An exposed β-strand edge poses a two-part chemical problem: its backbone needs hydrogen-bond partners, and the nonpolar surface beside it needs side chains of complementary shape. The target here, a PaaI family thioesterase from Moraxellaceae, presents such an edge next to a helix. All structures and outcomes are computed rather than measured, with each effect judged by comparing predicted interfaces.

The target sequence is: MEENRPNNRAAHINQLILEGIPASNASGFRVDQVDLPTVTCILPFHAKQIRPGNTISGPTMMMLADAAMYALILALDDTQRMSVTQDLHIHFLARPAAAQDLQAIVTLVKQGRRSVVMRVDIYSVASESEKKLVAFATGTYALVI

The starting design, a 63-residue minibinder, is: SFRDEFLEFFKLLFPDASDYRRESDDDSFTFSGRKGKLRLDVTMDFFDDGTITVSMSVSEIDE

Strand 4 of the binder runs along the target's edge, where binder residues I52, V54, M56 and V58 form backbone hydrogen bonds with target residues F92, I90, L88 and Q86, respectively. Helix 1 of the binder lays F2, E5, F6 and F9 over the adjoining target surface, which includes G58, P59, M62, M63 and F92. Each mutant is made from, and compared with, the best design so far, called the working design.

D19L replaces an aspartate in binder strand 1 that has no lasting contact with the target. The change is predicted to be tolerated, with binding about the same. Leucine does not engage the target either, which probably explains why losing the charge matters so little. The starting design remains the working design.

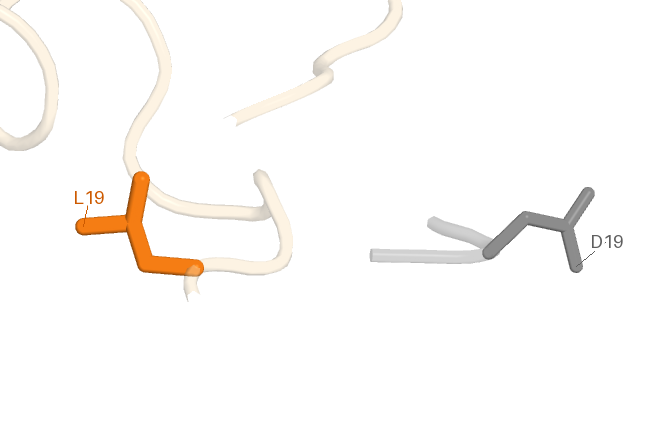
D19L, with the old binder laid onto the new pose, the old side chain gray and the new one orange; target residues, blue in close-ups, are too distant to appear here. The close-ups each come from a single predicted structure, whose polar contacts are dashed; a bond that most other predictions lack is treated as absent in the text.

E5D and F9Y are made together in helix 1, where E5 rests on target P59 and F9 on target P59 and M63. The pair is predicted to strengthen binding, and both changes enter the working design. D5 stays on P59 and adds a salt bridge with target R51, while Y9 keeps the partners of the phenylalanine. The new charge pair is a plausible source of the gain, although the two contributions cannot be separated.

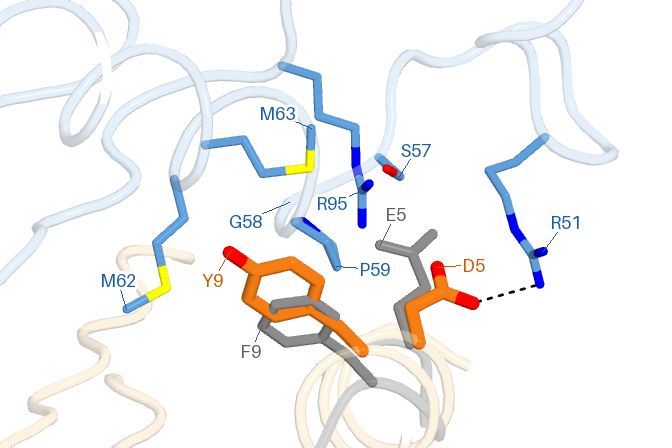
E5D and F9Y, with target residues including R51, P59, M62 and M63.

F6M exchanges a helix 1 ring that lies against target G58, P59, M62 and F92. The modelled interaction gets stronger, and M6 is carried forward. Methionine keeps G58, P59 and M62 but gives up F92, and binder M56 now settles against target L88. A slimmer, more flexible side chain may let the helix and strand seat better together.

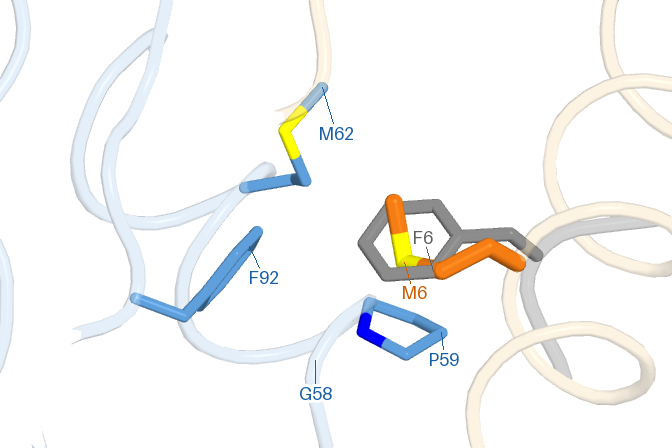
F6M beside target G58, P59, M62 and F92.

The next mutant combines F2I, at a residue covering target G58 and F92, with I52M, at one that meets F92 through both backbone and side chain. Predicted affinity is lower, and neither change is kept. I2 only grazes G58, M52 preserves the F92 contacts, and binder M56 loses its side-chain contact with target L88. Removing the ring may be costly, but either change could be responsible.

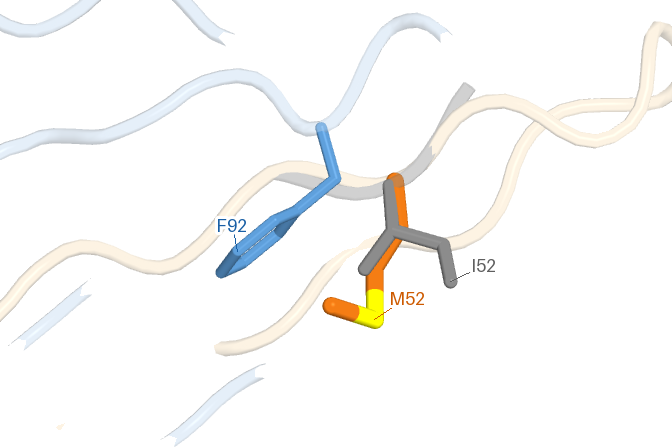
The I52M change of this pair, with target F92.

I52M is then made alone, altering the strand 4 side chain that leans on target F92. It is predicted to weaken binding and is dropped. M52 still touches and hydrogen-bonds to F92, while binder T51 and V54 gain contact with target L93 and M62, respectively. These contacts do not explain the loss; possibly the β-branched isoleucine supports the strand better.

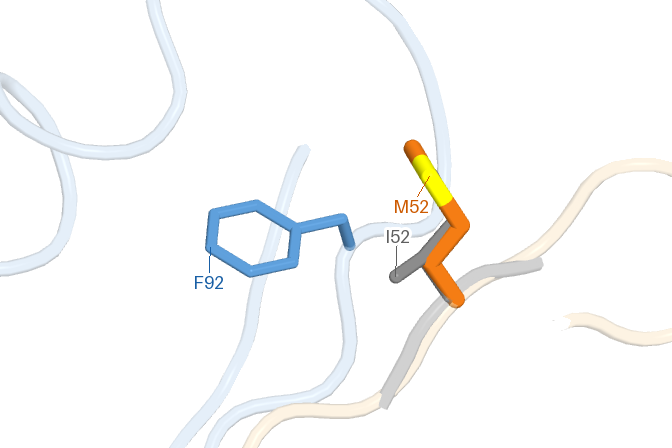
I52M alone, next to target F92.

G50Q adds a side chain to a strand 4 glycine that only brushes target F92. The modelled interaction gets weaker, so glycine stays. Q50 is just as marginal a partner for F92, and the side chain of binder M56 parts from target M62 and L88. This suggests an indirect effect on how the strand lies.

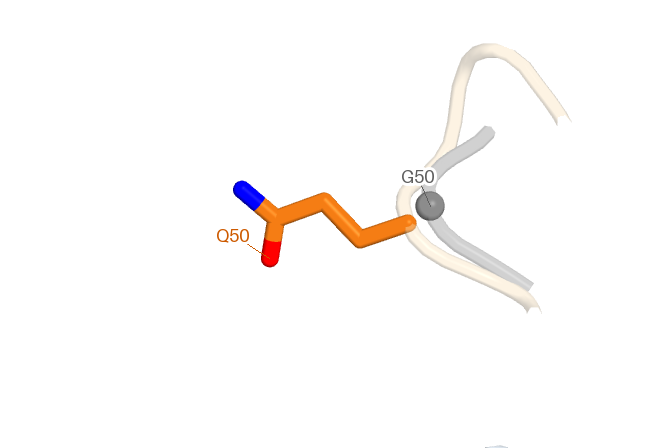
G50Q, with no target residue near enough to be drawn.

F2V puts a small branched residue in place of the ring over target G58 and F92. Predicted affinity is far lower, and F2 is retained. Valine makes no persistent contact with the target, and binder M56 no longer rests against target L88. The new side chain is probably too short to reach the surface that the ring covers.

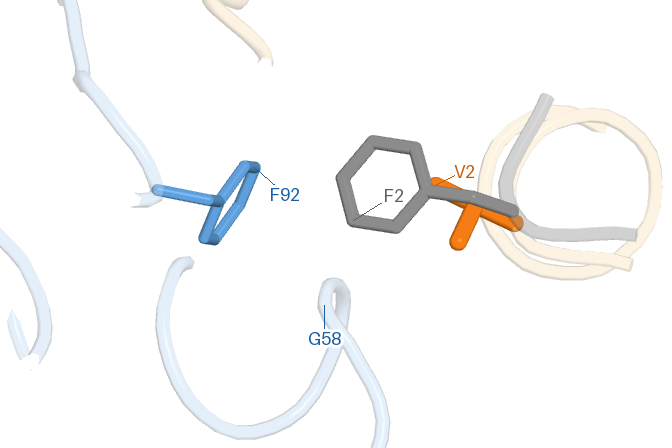
F2V with target G58 and F92.

F2M offers the same patch, target G58 and F92, a long flexible chain instead of the ring. The change is predicted to be damaging and is not adopted. Methionine does reach both residues, although binder M56 again loses its packing with target L88. Reach alone thus seems insufficient, and a flat, rigid ring may fit better over a glycine and beside another aromatic.

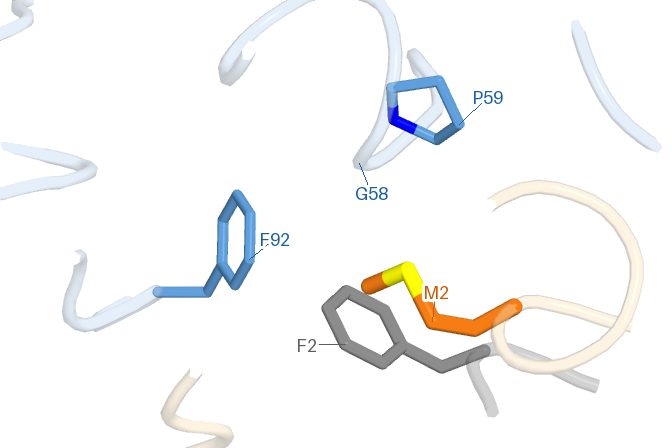
F2M with target G58, P59 and F92.

G50S introduces a small polar side chain where binder G50 skirts target F92. It is predicted to weaken binding, leaving the working design unchanged. Serine makes only glancing contact with target F92, L93 and A94, and the packing of binder M56 on target L88 is lost. Since glutamine is also disfavored, the position may depend on glycine's small size or backbone freedom.

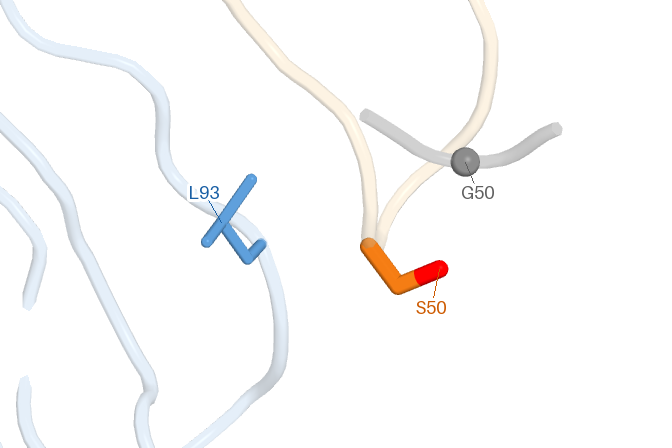
G50S near target L93.

F2E and Y9F alter helix 1 together, with F2 lying on target G58 and F92, and Y9 on target P59, M62 and M63. The modelled interaction is weaker, and the pair is set aside. E2 trades the ring's contacts for a salt bridge with target R95, while F9 touches the same residues as tyrosine. An exposed charge pair may not repay the lost nonpolar packing, though removal of the hydroxyl could also contribute.

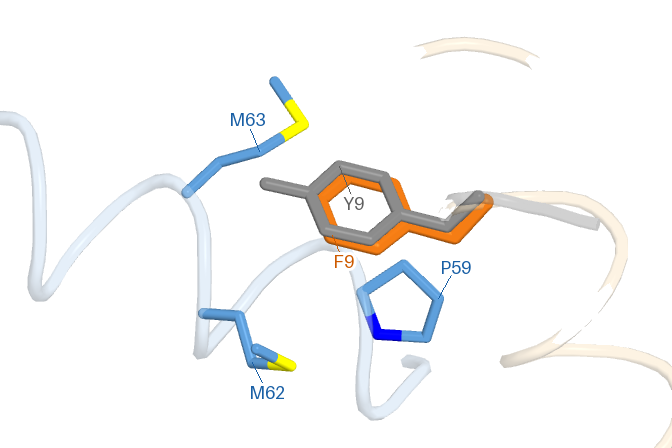
The Y9F change of this pair, with target P59, M62 and M63.

F10V shortens a helix 1 residue that presses on target M62. Predicted affinity is lower, so F10 stays. Valine has no stable target partner, and new contacts from binder V54 to target M62 and from binder S57 to target D87 do not compensate. The larger ring likely helps to bury the target methionine.

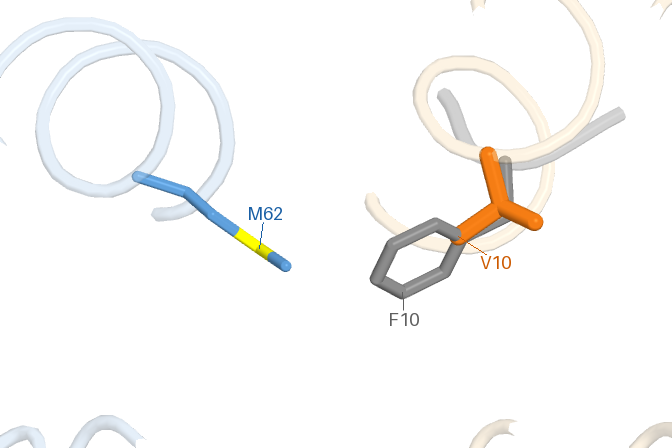
F10V beside target M62.

M6F is next paired with M56Y. Binder M6 sits on target G58, P59 and M62, and binder M56 on target M62 and L88. Together the changes are predicted to be damaging, and both are discarded. The rings keep those contacts, with F6 adding target F92 and Y56 adding target T85, so broader contact is not necessarily a better fit. Undoing the favorable F6M change could account for the loss, leaving the effect of Y56 uncertain.

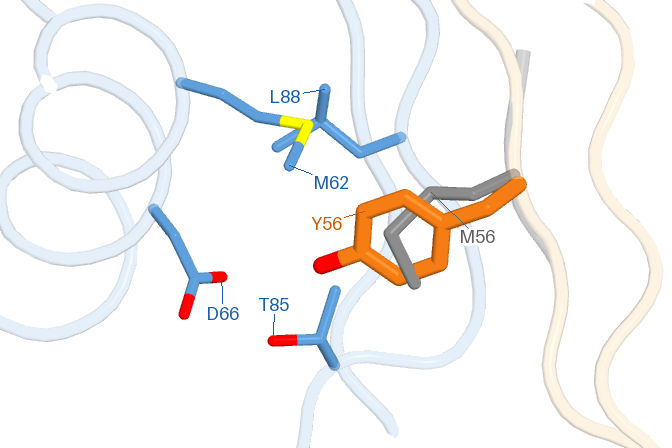
The M56Y change of this pair, with target M62, D66, T85 and L88.

Another mutant joins M6Q, at the methionine on target G58, P59 and M62, with S57D, at a binder serine that lightly touches target Q86 and D87. The modelled interaction gets much weaker, and neither change is retained. Q6 loses M62, and D57 brings a negative charge close to that of D87. A polar amide on a nonpolar patch and electrostatic repulsion are both likely penalties, in unknown proportion.

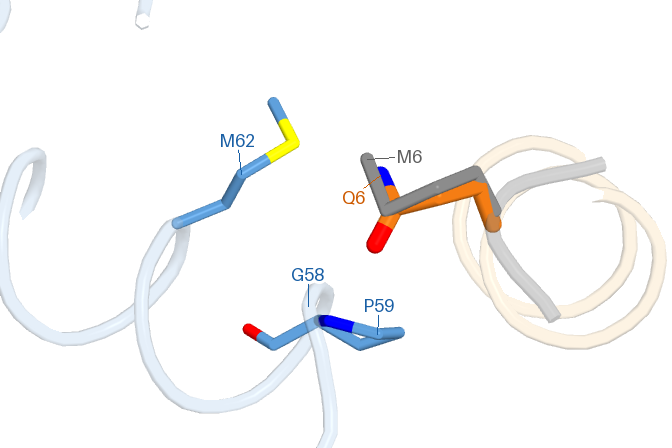
The M6Q change of this pair, with target G58, P59 and M62.

F2L swaps the ring on target G58 and F92 for a branched aliphatic side chain. It is predicted to weaken binding greatly and is rejected. Leucine merely skims target G58 and P59 and no longer meets F92. Hydrophobic character apparently cannot stand in for the shape of phenylalanine.

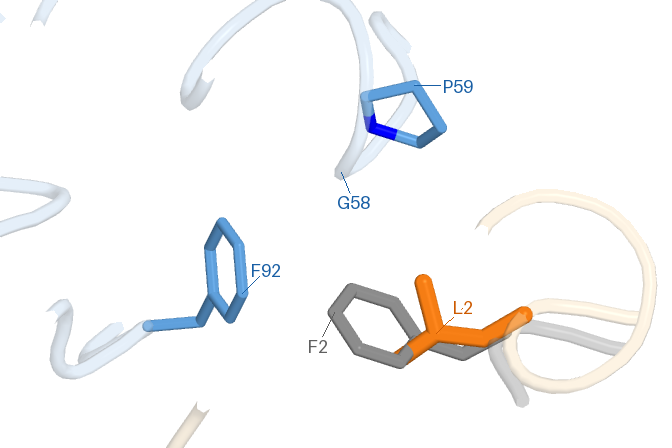
F2L with target G58, P59 and F92.

F2I, now on its own, replaces the same contact residue for target G58 and F92. Predicted affinity is lower, and the working design keeps F2. Isoleucine holds no consistent target contact, again suggesting a need for the ring. The contacts do not explain why the penalty is smaller than with valine or leucine.

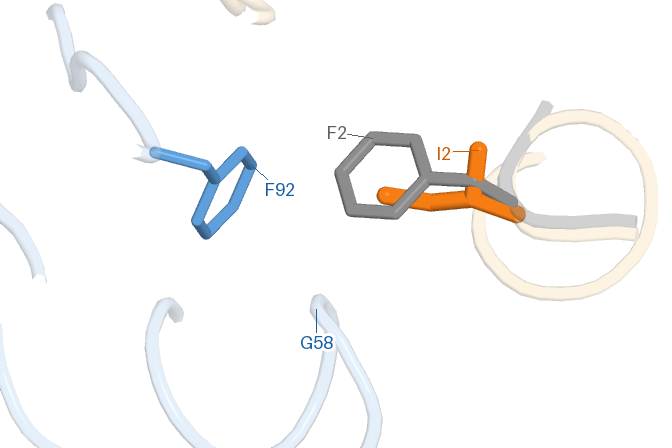
F2I with target G58 and F92.

S57R places a long, positively charged side chain on strand 4, where the binder's serine scarcely reaches target Q86 and D87. The change is predicted to be advantageous and joins the working design. R57 forms a salt bridge with D87. Charge complementarity is the likely reason, and it agrees with the poor result of the mutant that carries aspartate here.

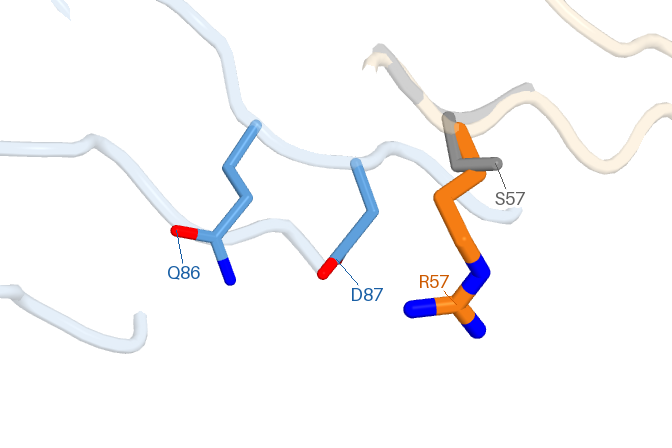
S57R with target Q86 and D87.

With R57 in place, I52M again changes the isoleucine that rests on target F92 and pairs with its backbone. Predicted affinity is much lower, and I52 is kept. Methionine maintains both interactions, while binder T51 meets target L93 and binder R57 lies closer against target D87. Poorer support of the strand remains a possible cause, but the contacts do not account for the size of the loss.

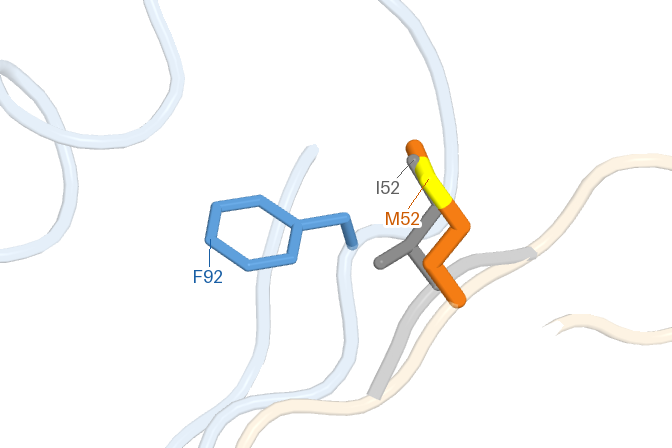
I52M in the R57 design, with target F92.

M6F alone restores the original ring where binder M6 covers target G58, P59 and M62. This is predicted to be strongly damaging, so methionine stays. F6 regains target F92, but binder Y9 leaves target M62 and the binder M56 side chain leaves target L88. The ring plausibly gains its own contact at the expense of its neighbors' fit.

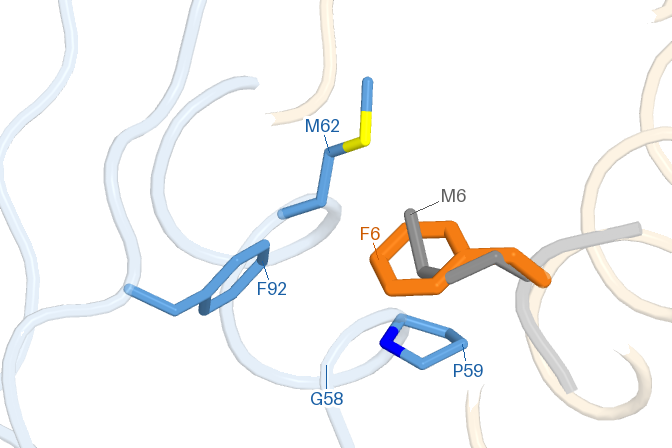
M6F with target G58, P59, M62 and F92.

M6F and I52M are also combined, changing the helix residue on target G58, P59 and M62 and the strand residue on target F92. The modelled interaction gets far weaker, and the pair is not adopted. F6 reaches F92, whereas M52 keeps only its backbone hydrogen bond there, and binder M56 loses its packing against target L88. Each change is unfavorable separately, and neither appears to rescue the other.

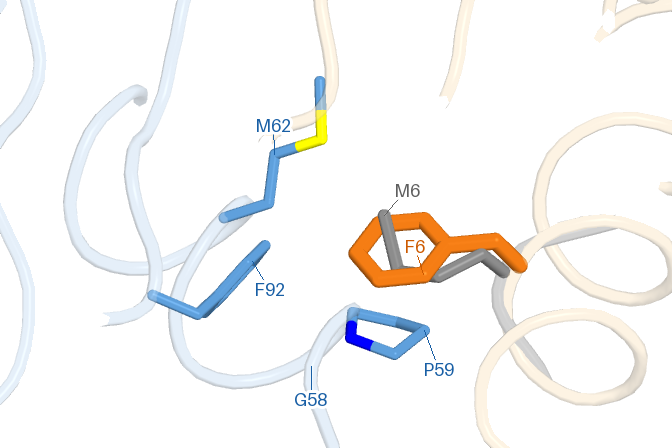
The M6F change of this pair, with target G58, P59, M62 and F92.

The best design overall carries E5D, F6M, F9Y and S57R. Its predicted affinity is far higher than that of the starting design, and its interface is modelled with confidence.

Its sequence is: SFRDDMLEYFKLLFPDASDYRRESDDDSFTFSGRKGKLRLDVTMDFFDDGTITVSMRVSEIDE

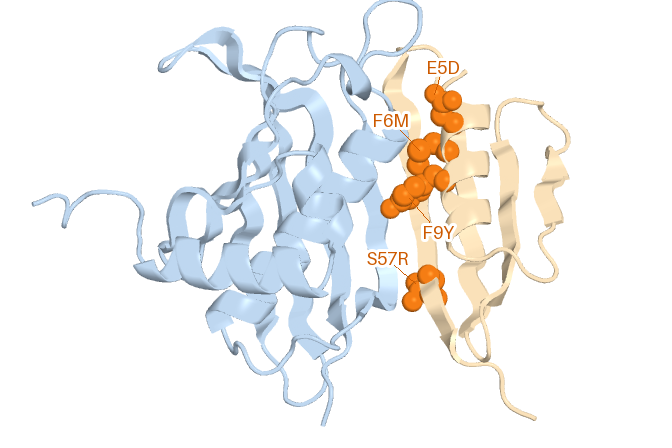
The whole final complex, with the target pale blue, the binder pale orange and the side chains that differ from the start as orange spheres.

Against this target, the predictions favor a binder strand that pairs with the edge from Q86 to F92, backed by a helix that covers the neighboring nonpolar patch. On the binder helix, they favor phenylalanine at position 2 over target G58 and F92, flexible methionine at position 6 over target G58, P59 and M62, and a large nonpolar residue such as F10 against M62. On the binder strand, they favor glycine at position 50 and isoleucine at position 52, with M56 lying on target M62 and L88. Around this core, complementary charges are preferred: binder R57 for target D87, and binder D5 for target R51, although D5 is supported only in combination with Y9.

The predictions argue against aliphatic replacements for binder F2, phenylalanine at position 6, valine at position 10, serine or glutamine at position 50, and methionine at position 52. More tentatively, since the changes occur together, they disfavor a polar residue at position 6 and an acid facing target D87. Overall they favor side chains that match the local shape and charge over those that simply touch more of the target.